Side-chain swaps in a minibinder for dipeptidase E

The target is dipeptidase E from Actinomycetes: MRLFLGSDGLGALPAWLPETRRAVVVPTAATPLGSPPFVAAAFAVLRGAGARVEALELADASERDVARALRGARVVFVTGGYAIHLLQHARRSGFDRVVVEAVREGRLDYVGMSAGAALAGPDLEWFRDAGDPGVVGSARGLGLVPFTVLAHRNRGRAERHDRLGGLSISDDQAVVADGERWRIIPSPSCCE

The starting binder, our first baseline, is: MKIINKNIYKFEFKVKTPNGEYYKIEAFVNKKTGEVWGRFRKIDKPKKINKLAKFLSKVQKVLK

Computed backbone of the complex, before any changes:
């Protein structure tokens, strides 16, 4: 099981990626925002690593669509945006079950940024917000790791994160997990 | 909290996740370098559990 759970900077991602012929980007968290540049950056970094990259919009996907899109993919990249909106559609589409099985079995590596990083954790209750268009009963995450990554610590969120009880990281950091081991690593902006 | 050496602190927490699973989370912090790393594993229901909020607050306090 391999995960890369970042905040903003993609700088450590190229060296972390396996040899990847095919990757899938899940832009669902960002869809209510229109066309934010960090979605294009996700495609660019994966294509730069040599992957053929497809989008998977969970709001439009059946479970069959999810299973087909992820079959033979080595990497899934879940973008940032609205975390509760993402969670709603991850559940409705069956992405939650398909991705958890594939990642736990080592067939698929998980990359999540911001909301996508939080999704891999046990609990997204802290992400409920009036501006988030998502609707969920329970805020249970995927549970791939037993802690919720809280992104953007350096954006004035440090005090709030320290109260909430997640693993708080700044925009130039990522949490990497390999089996039962985890580490915070530097992941600066790629645009130098 | 356990002091491993002059610079390295170890934290251990036993937590219950919302899906009803139990985990042991170990965190190591090097206060000199700011490095943070650890392990986690699924466990059977322990006698006592910790709140996840105390885990983060303690880790961040060492880095400050």
């Amino acid at each position: 099981m391999r995960l890369f759970l970042g905040s903003d900077g993609l700088g450590a991602l190229p060296a972390w990626l396996p040899e990847t012929r095919r990757a899938v980007v899940v832009p669902t968290a960002a869809t209510p925002l229109g066309s934010p540049p960090f979605v294009a950056a996700a495609f660019a970094v994966l294509r730069g690593a040599g992957a053929r990259v497809e989008a998977l919009e969970l709001a439009d996907a059946s479970e069959r669509d999810v299973a087909r899109a992820l079959r033979g993919a080595r990497v899934v990249f879940v973008t940032g945006g609205y975390a509760i909106h993402l969670l709603q559609h991850a559940r409705r589409s069956g992405f939650d079950r398909v991705v958890v099985e594939a990642v736990r079995e080592g067939r698929l590596d998980y990359v999540g940024m911001s909301a996508g990083a939080a999704l891999a954790g046990p609990d997204l209750e802290w992400f409920r917000d009036a501006g988030d268009p998502g609707v969920v009963g329970s805020a249970r995450g995927l549970g791939l790791v037993p802690f919720t990554v809280l992104a953007h610590r350096n954006r004035g969120r440090a005090e709030r994160h320290d109260r909430l009880g997640g693993l708080s990281i700044s925009d130039d950091q990522a949490v990497v997990a390999d089996g039962e081991r985890w580490r915070i690593i530097p992941s600066p902006s790629c645009c130098e | 909290m356990k002091i491993i050496n002059k610079n390295i602190y170890k934290f251990e927490f036993k937590v219950k996740t919302p899906n009803g699973e139990y985990y042991k989370i170990e965190a190591f912090v090097n206060k000199k370098t700011g490095e943070v790393w650890g392990r986690f594993r699924k466990i059977d229901k322990p006698k006592k559990i910790n709140k996840l909020a105390k885990f983060l607050s303690k880790v961040q306090k060492v880095l400050k």

All structures and outcomes here are computed predictions, untested by experiment.

Step 1. I'm curious: does R39K/L56I/K64E leave the target bound more firmly than the baseline does?

Result: No, just as firmly, by prediction. In the binder's helix, I56 keeps leucine's contact with target G166 and L167 but loses G165. E64 trades lysine's salt bridge to target D162 for one to R153, plausibly an even exchange. K39, like arginine, only grazes the target. The baseline stays.

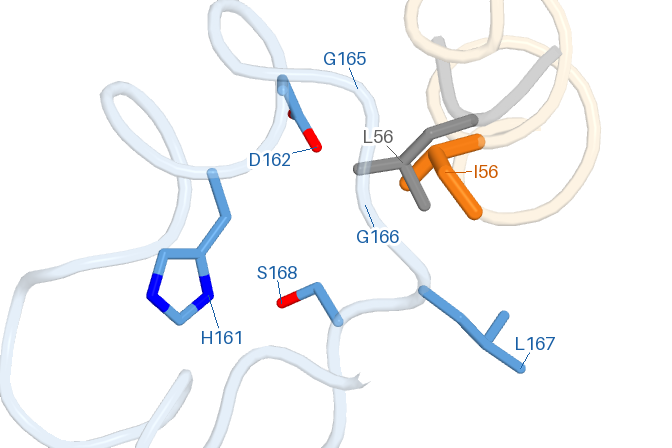
L56I near target G165, G166 and L167, with the old side chain gray, the new one orange and target residues blue. Only one of the repeated predictions is pictured each time, with dashes for its possible hydrogen bonds; some don't hold up in repeat predictions, and the text doesn't count them.

Step 2. Is binding worse or better with T17W/R39W/A53N?

Result: Predicted to be much worse. On the binder's second strand, W17 keeps threonine's contact with target P122 and P146 and adds V145 and F147, while binder F40 loses F147. The bulky ring may crowd its neighbor, though no swap is isolated. W39 and N53 remain marginal.

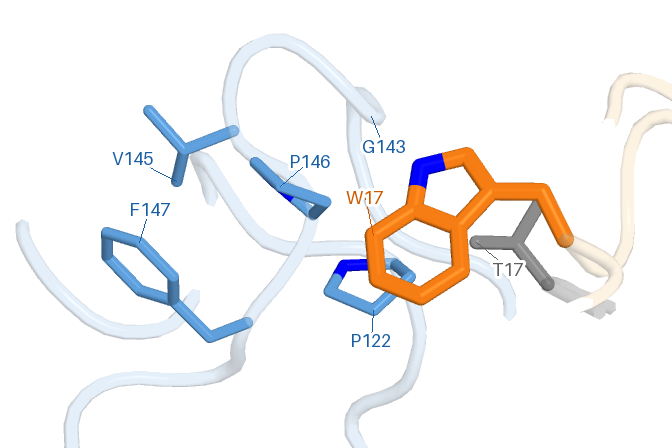
T17W beside target P122, V145, P146 and F147.

Step 3. Relative to the baseline, would I25F/W37V/Q60W be expected to raise or lower binding?

Result: Lower it sharply, most likely. Binder F25 adds target F147 to P146, while V37 and W60 still meet target R183 and R153, respectively. However, binder T17, P18 and F40 lose target P122, R140 and M1, respectively, suggesting a disturbed fit.

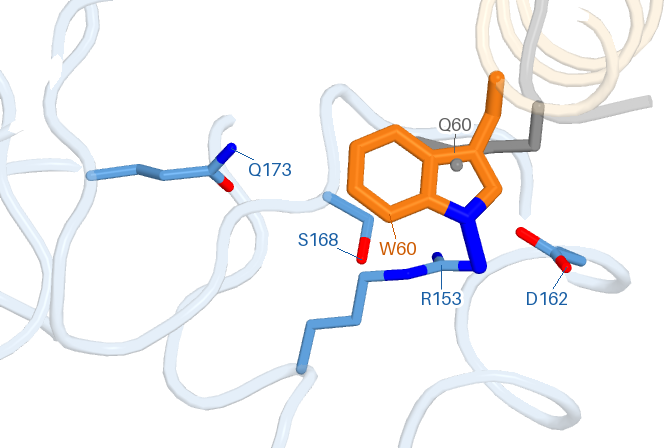
Q60W near target R153, D162 and Q173.

Step 4. Does E21Y/G38A/S57E leave binding intact?

Result: No, predicted binding is badly impaired, and the binder cannot be placed reliably. Binder E21 had no lasting contact and S57 only brushed target D162, but G38, on the fourth strand, paired its backbone with target W182. Even a methyl group may be hard to fit there.

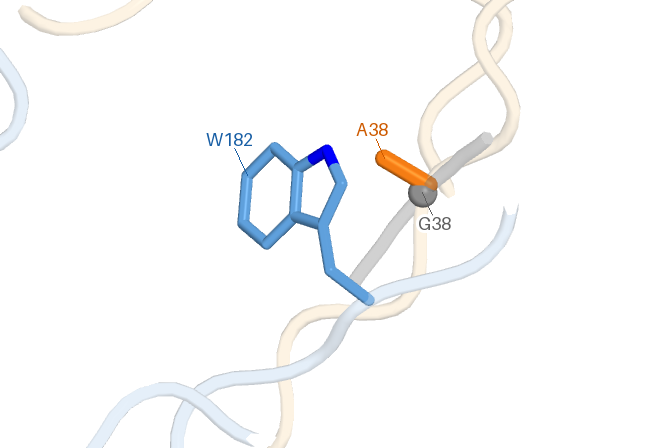
G38A next to target W182.

Step 5. If the Y23L/V36A/K64E variant were made, would it lose grip on the target?

Result: Yes, its predicted grip loosens greatly. Binder A36 retains its backbone bond and contact with target I184 but loses W182. L23 still meets target P146, and contacts shift along the binder's helix. K64E was tolerated in step 1, so suspicion falls on the smaller side chains at 23 and 36.

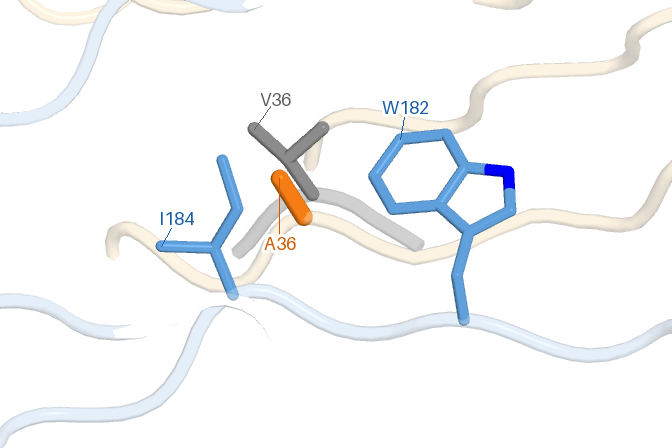
V36A beside target W182 and I184.

Step 6. I'd appreciate your insight: does T17L/N19Q/F40N hold the target more firmly than the baseline?

Result: No, about as firmly in the prediction. Binder N40 gives up much of phenylalanine's nonpolar contact, including target V145 and F147, but keeps the backbone bond to E180 and hydrogen-bonds to W182. Binder Q19 gains bonds to the backbone of target P122 and G141, perhaps compensating. L17 keeps threonine's partners.

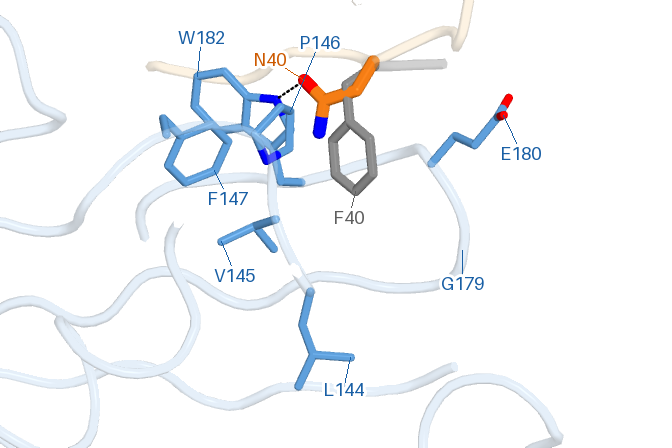
F40N among target V145, P146, F147, E180 and W182.

Step 7. Does binding come out worse or better with V36W/W37Y/G38W?

Result: Far worse, as modelled, with no dependable placement. These binder positions had lain along target W182, R183 and I184, with backbone bonds from 36 and 38. Two new tryptophans probably leave the strands too little room to pair.

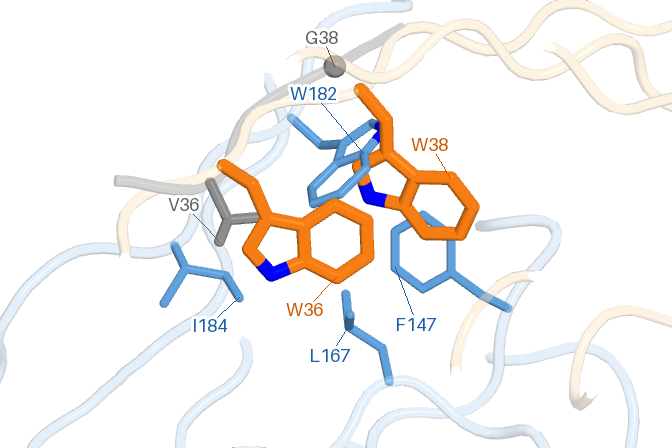
V36W and G38W laid onto the earlier design's pose, near target F147, L167, W182 and I184.

Step 8. Would A27F/G38F/A53S be expected to raise or lower binding against the baseline?

Result: Most likely lower it a great deal. Binder F38 keeps its backbone bond and reaches target F147, W182 and I184, but the binder shifts. Its position 27 leaves target W182, I25 leaves P146, and S53 has no stable contact. The rings seem to fit only by displacing the binder.

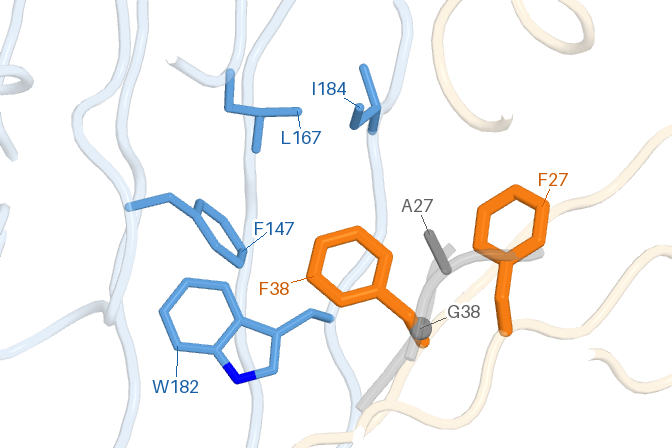
G38F and A27F with target F147, L167, W182 and I184.

Step 9. Does binding survive P18L/R39F/L52S?

Result: Yes, predicted binding is essentially untouched. In a binder loop, L18 keeps target D123 and R140 but loses P122. Binder S52 gives up leucine's packing with target F147 and G165, while F39 settles against R181. Gains may offset losses; the baseline stays.

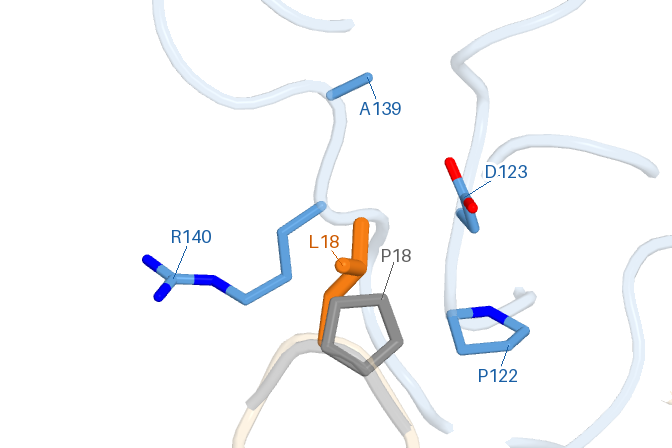
P18L near target P122, D123 and R140.

Step 10. Would an E26R/E35R/S57A variant lose its grip?

Result: No, its predicted grip is about the same. Binder position 26 bonds to target W182 through backbone, which a charge reversal can preserve. Binder R35 loses a faint contact with target R183, and A57 rests against D162.

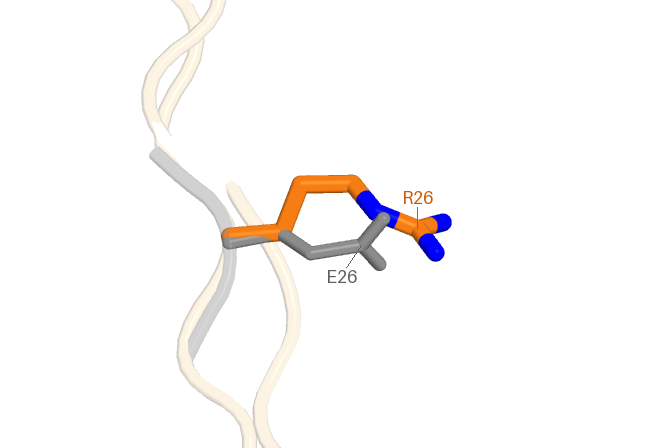
E26R, with no target residue close enough to draw.

Step 11. I wonder, is the target bound more firmly with Y23Q/G38A/S57T than with the baseline?

Result: No, far less firmly by prediction, and no trustworthy pose emerges. The swaps alter binder positions that met target P146, W182 and, faintly, D162. G38A recurs from step 4, strengthening the case against it without isolating it.

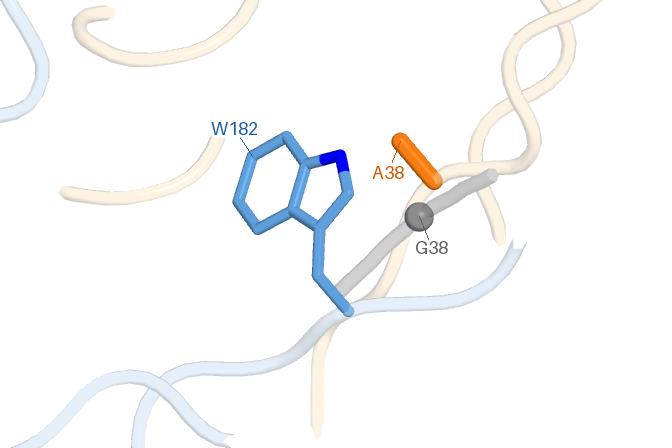
G38A alongside target W182.

Step 12. Is binding worse or better with R39T/L56W/S57I?

Result: Better, in the prediction. Binder W56 keeps leucine's contact with target G165 through L167, adds F147 and W182, and hydrogen-bonds to the G165 backbone. Its broad ring plausibly suits these aromatic neighbors. Binder I57 now leans on target D162, and T39 gains a backbone bond to W182. All three swaps enter the new baseline.

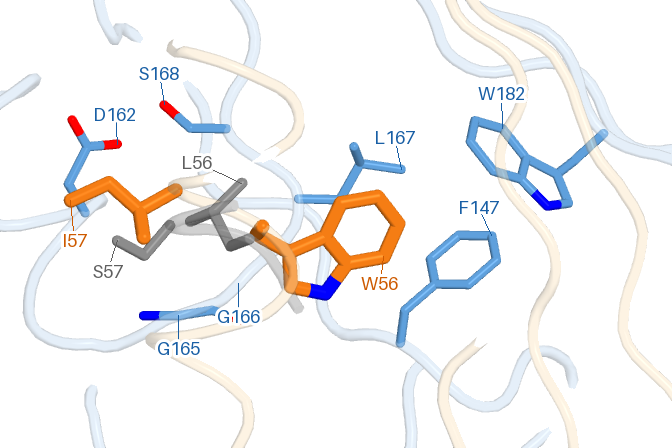
L56W and S57I among target F147, D162, G165, L167 and W182.

Step 13. Relative to this baseline, should L52S/W56T/I57H raise or lower binding?

Result: Neither; it would likely stay about the same. Binder T56 abandons tryptophan's contacts for packing and a hydrogen bond with target S168, while S52 leaves target G165 and H57 only skims D162. Binder F55 now reaches target F147 and G166, and A53 bonds to the G166 backbone, perhaps compensating. Tryptophan therefore looks replaceable, but the baseline stays.

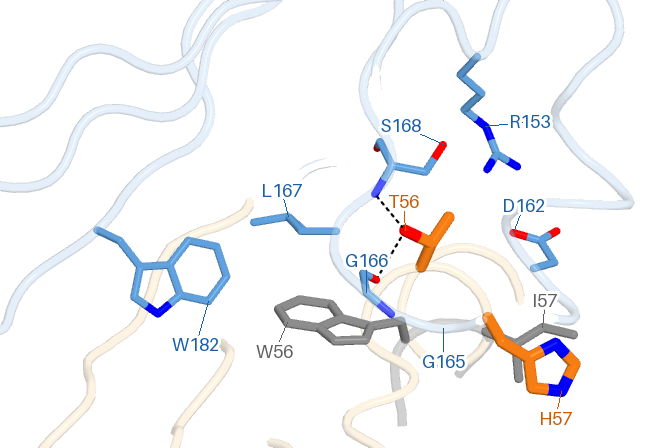
W56T and I57H near target D162, G166, S168 and W182.

Step 14. Does T17I/F40M/L52Q leave binding intact?

Result: Yes, and it is predicted to improve it. Binder I17 offers target P122 and P146 a greasier surface than threonine did. Flexible M40 keeps phenylalanine's partners except target M1, and Q52 trades contact with target G165 for a hydrogen bond to the P146 backbone. Binder E21 gains a salt bridge to target R104 and Q60 a hydrogen bond to R153, though binder E26 and W56 lose their hydrogen bonds and K42 nears the like-charged R104. The swaps share the credit, and this becomes the baseline.

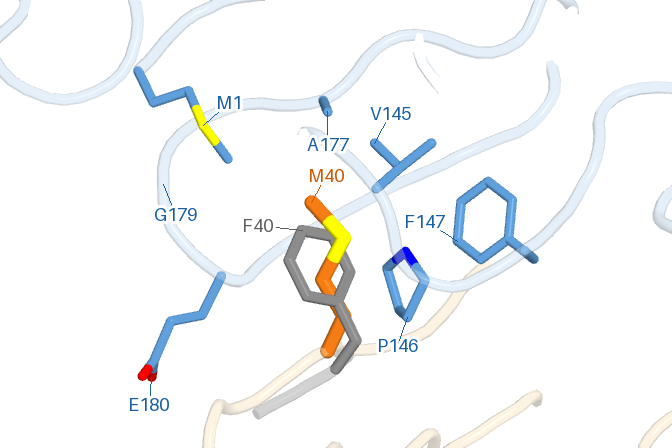
F40M among target M1, V145, P146, F147 and E180.

Step 15. If Y23W/V36L/K42R were made, would the binder lose grip?

Result: No, its modelled grip holds about steady. Binder W23 still covers target P146, and L36 keeps valine's contacts with target W182 and I184. Binder R42 touches target R104 but remains positive beside positive, and Q60 loses its bond to target R153.

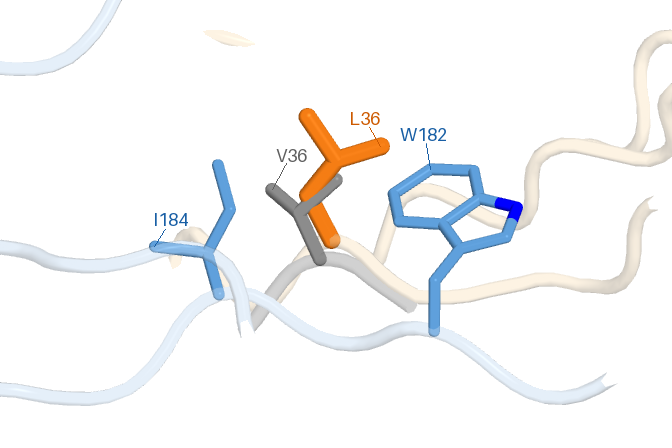
V36L against target W182 and I184.

Step 16. I'm curious whether Y23W/V36L/F55Q binds the target more firmly than the baseline.

Result: No, about as firmly, by prediction. Binder W23 stays on target P146, L36 additionally reaches L167, and Q60 again loses its bond to R153. Binder position 55 has no lasting contact before or after, which may explain its tolerance. The baseline stays.

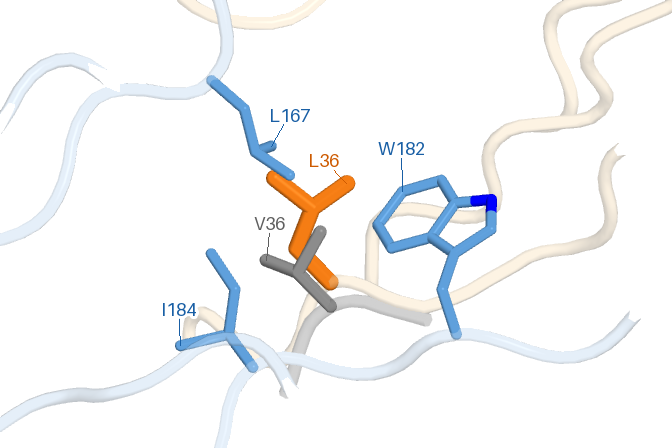
V36L with target L167, W182 and I184.

The best design is that of step 14, carrying T17I/R39T/F40M/L52Q/L56W/S57I. It has a confidently modelled interface and is predicted to bind far better than the start: MKIINKNIYKFEFKVKIPNGEYYKIEAFVNKKTGEVWGTMRKIDKPKKINKQAKFWIKVQKVLK

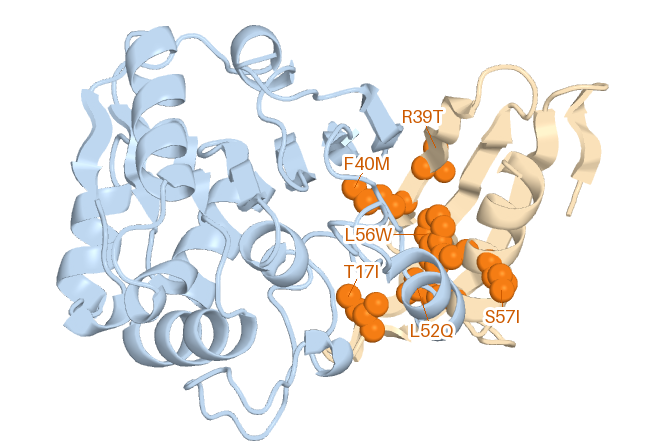
The final complex, with the target pale blue, the binder pale orange and side chains changed from the start as orange spheres.

The predictions favor a binder whose positions 36 to 40 pair backbone to backbone with target E180 through I184. Keep glycine at binder 38, since every variant replacing it fares far worse, and alanine at 27, against target W182. Valine or leucine suits binder 36, while variants with alanine or tryptophan there do poorly.

Around target P122, P146 and F147, the predictions favor a modest side chain such as isoleucine at binder 17, an aromatic at 23, isoleucine at 25, and methionine at 40 together with glutamine at 52, although 40 and 52 tolerate alternatives. On the binder's helix, W56 with I57 is one favored way to cover target D162 and G165 through L167, while E21 and Q60 supply polar partners for target R104 and R153. Since the swaps come in groups, these preferences are inferences. The main things to avoid appear to be any side chain at binder 38 and large rings at 17, 27 or 36, where added bulk may push the paired strands out of place.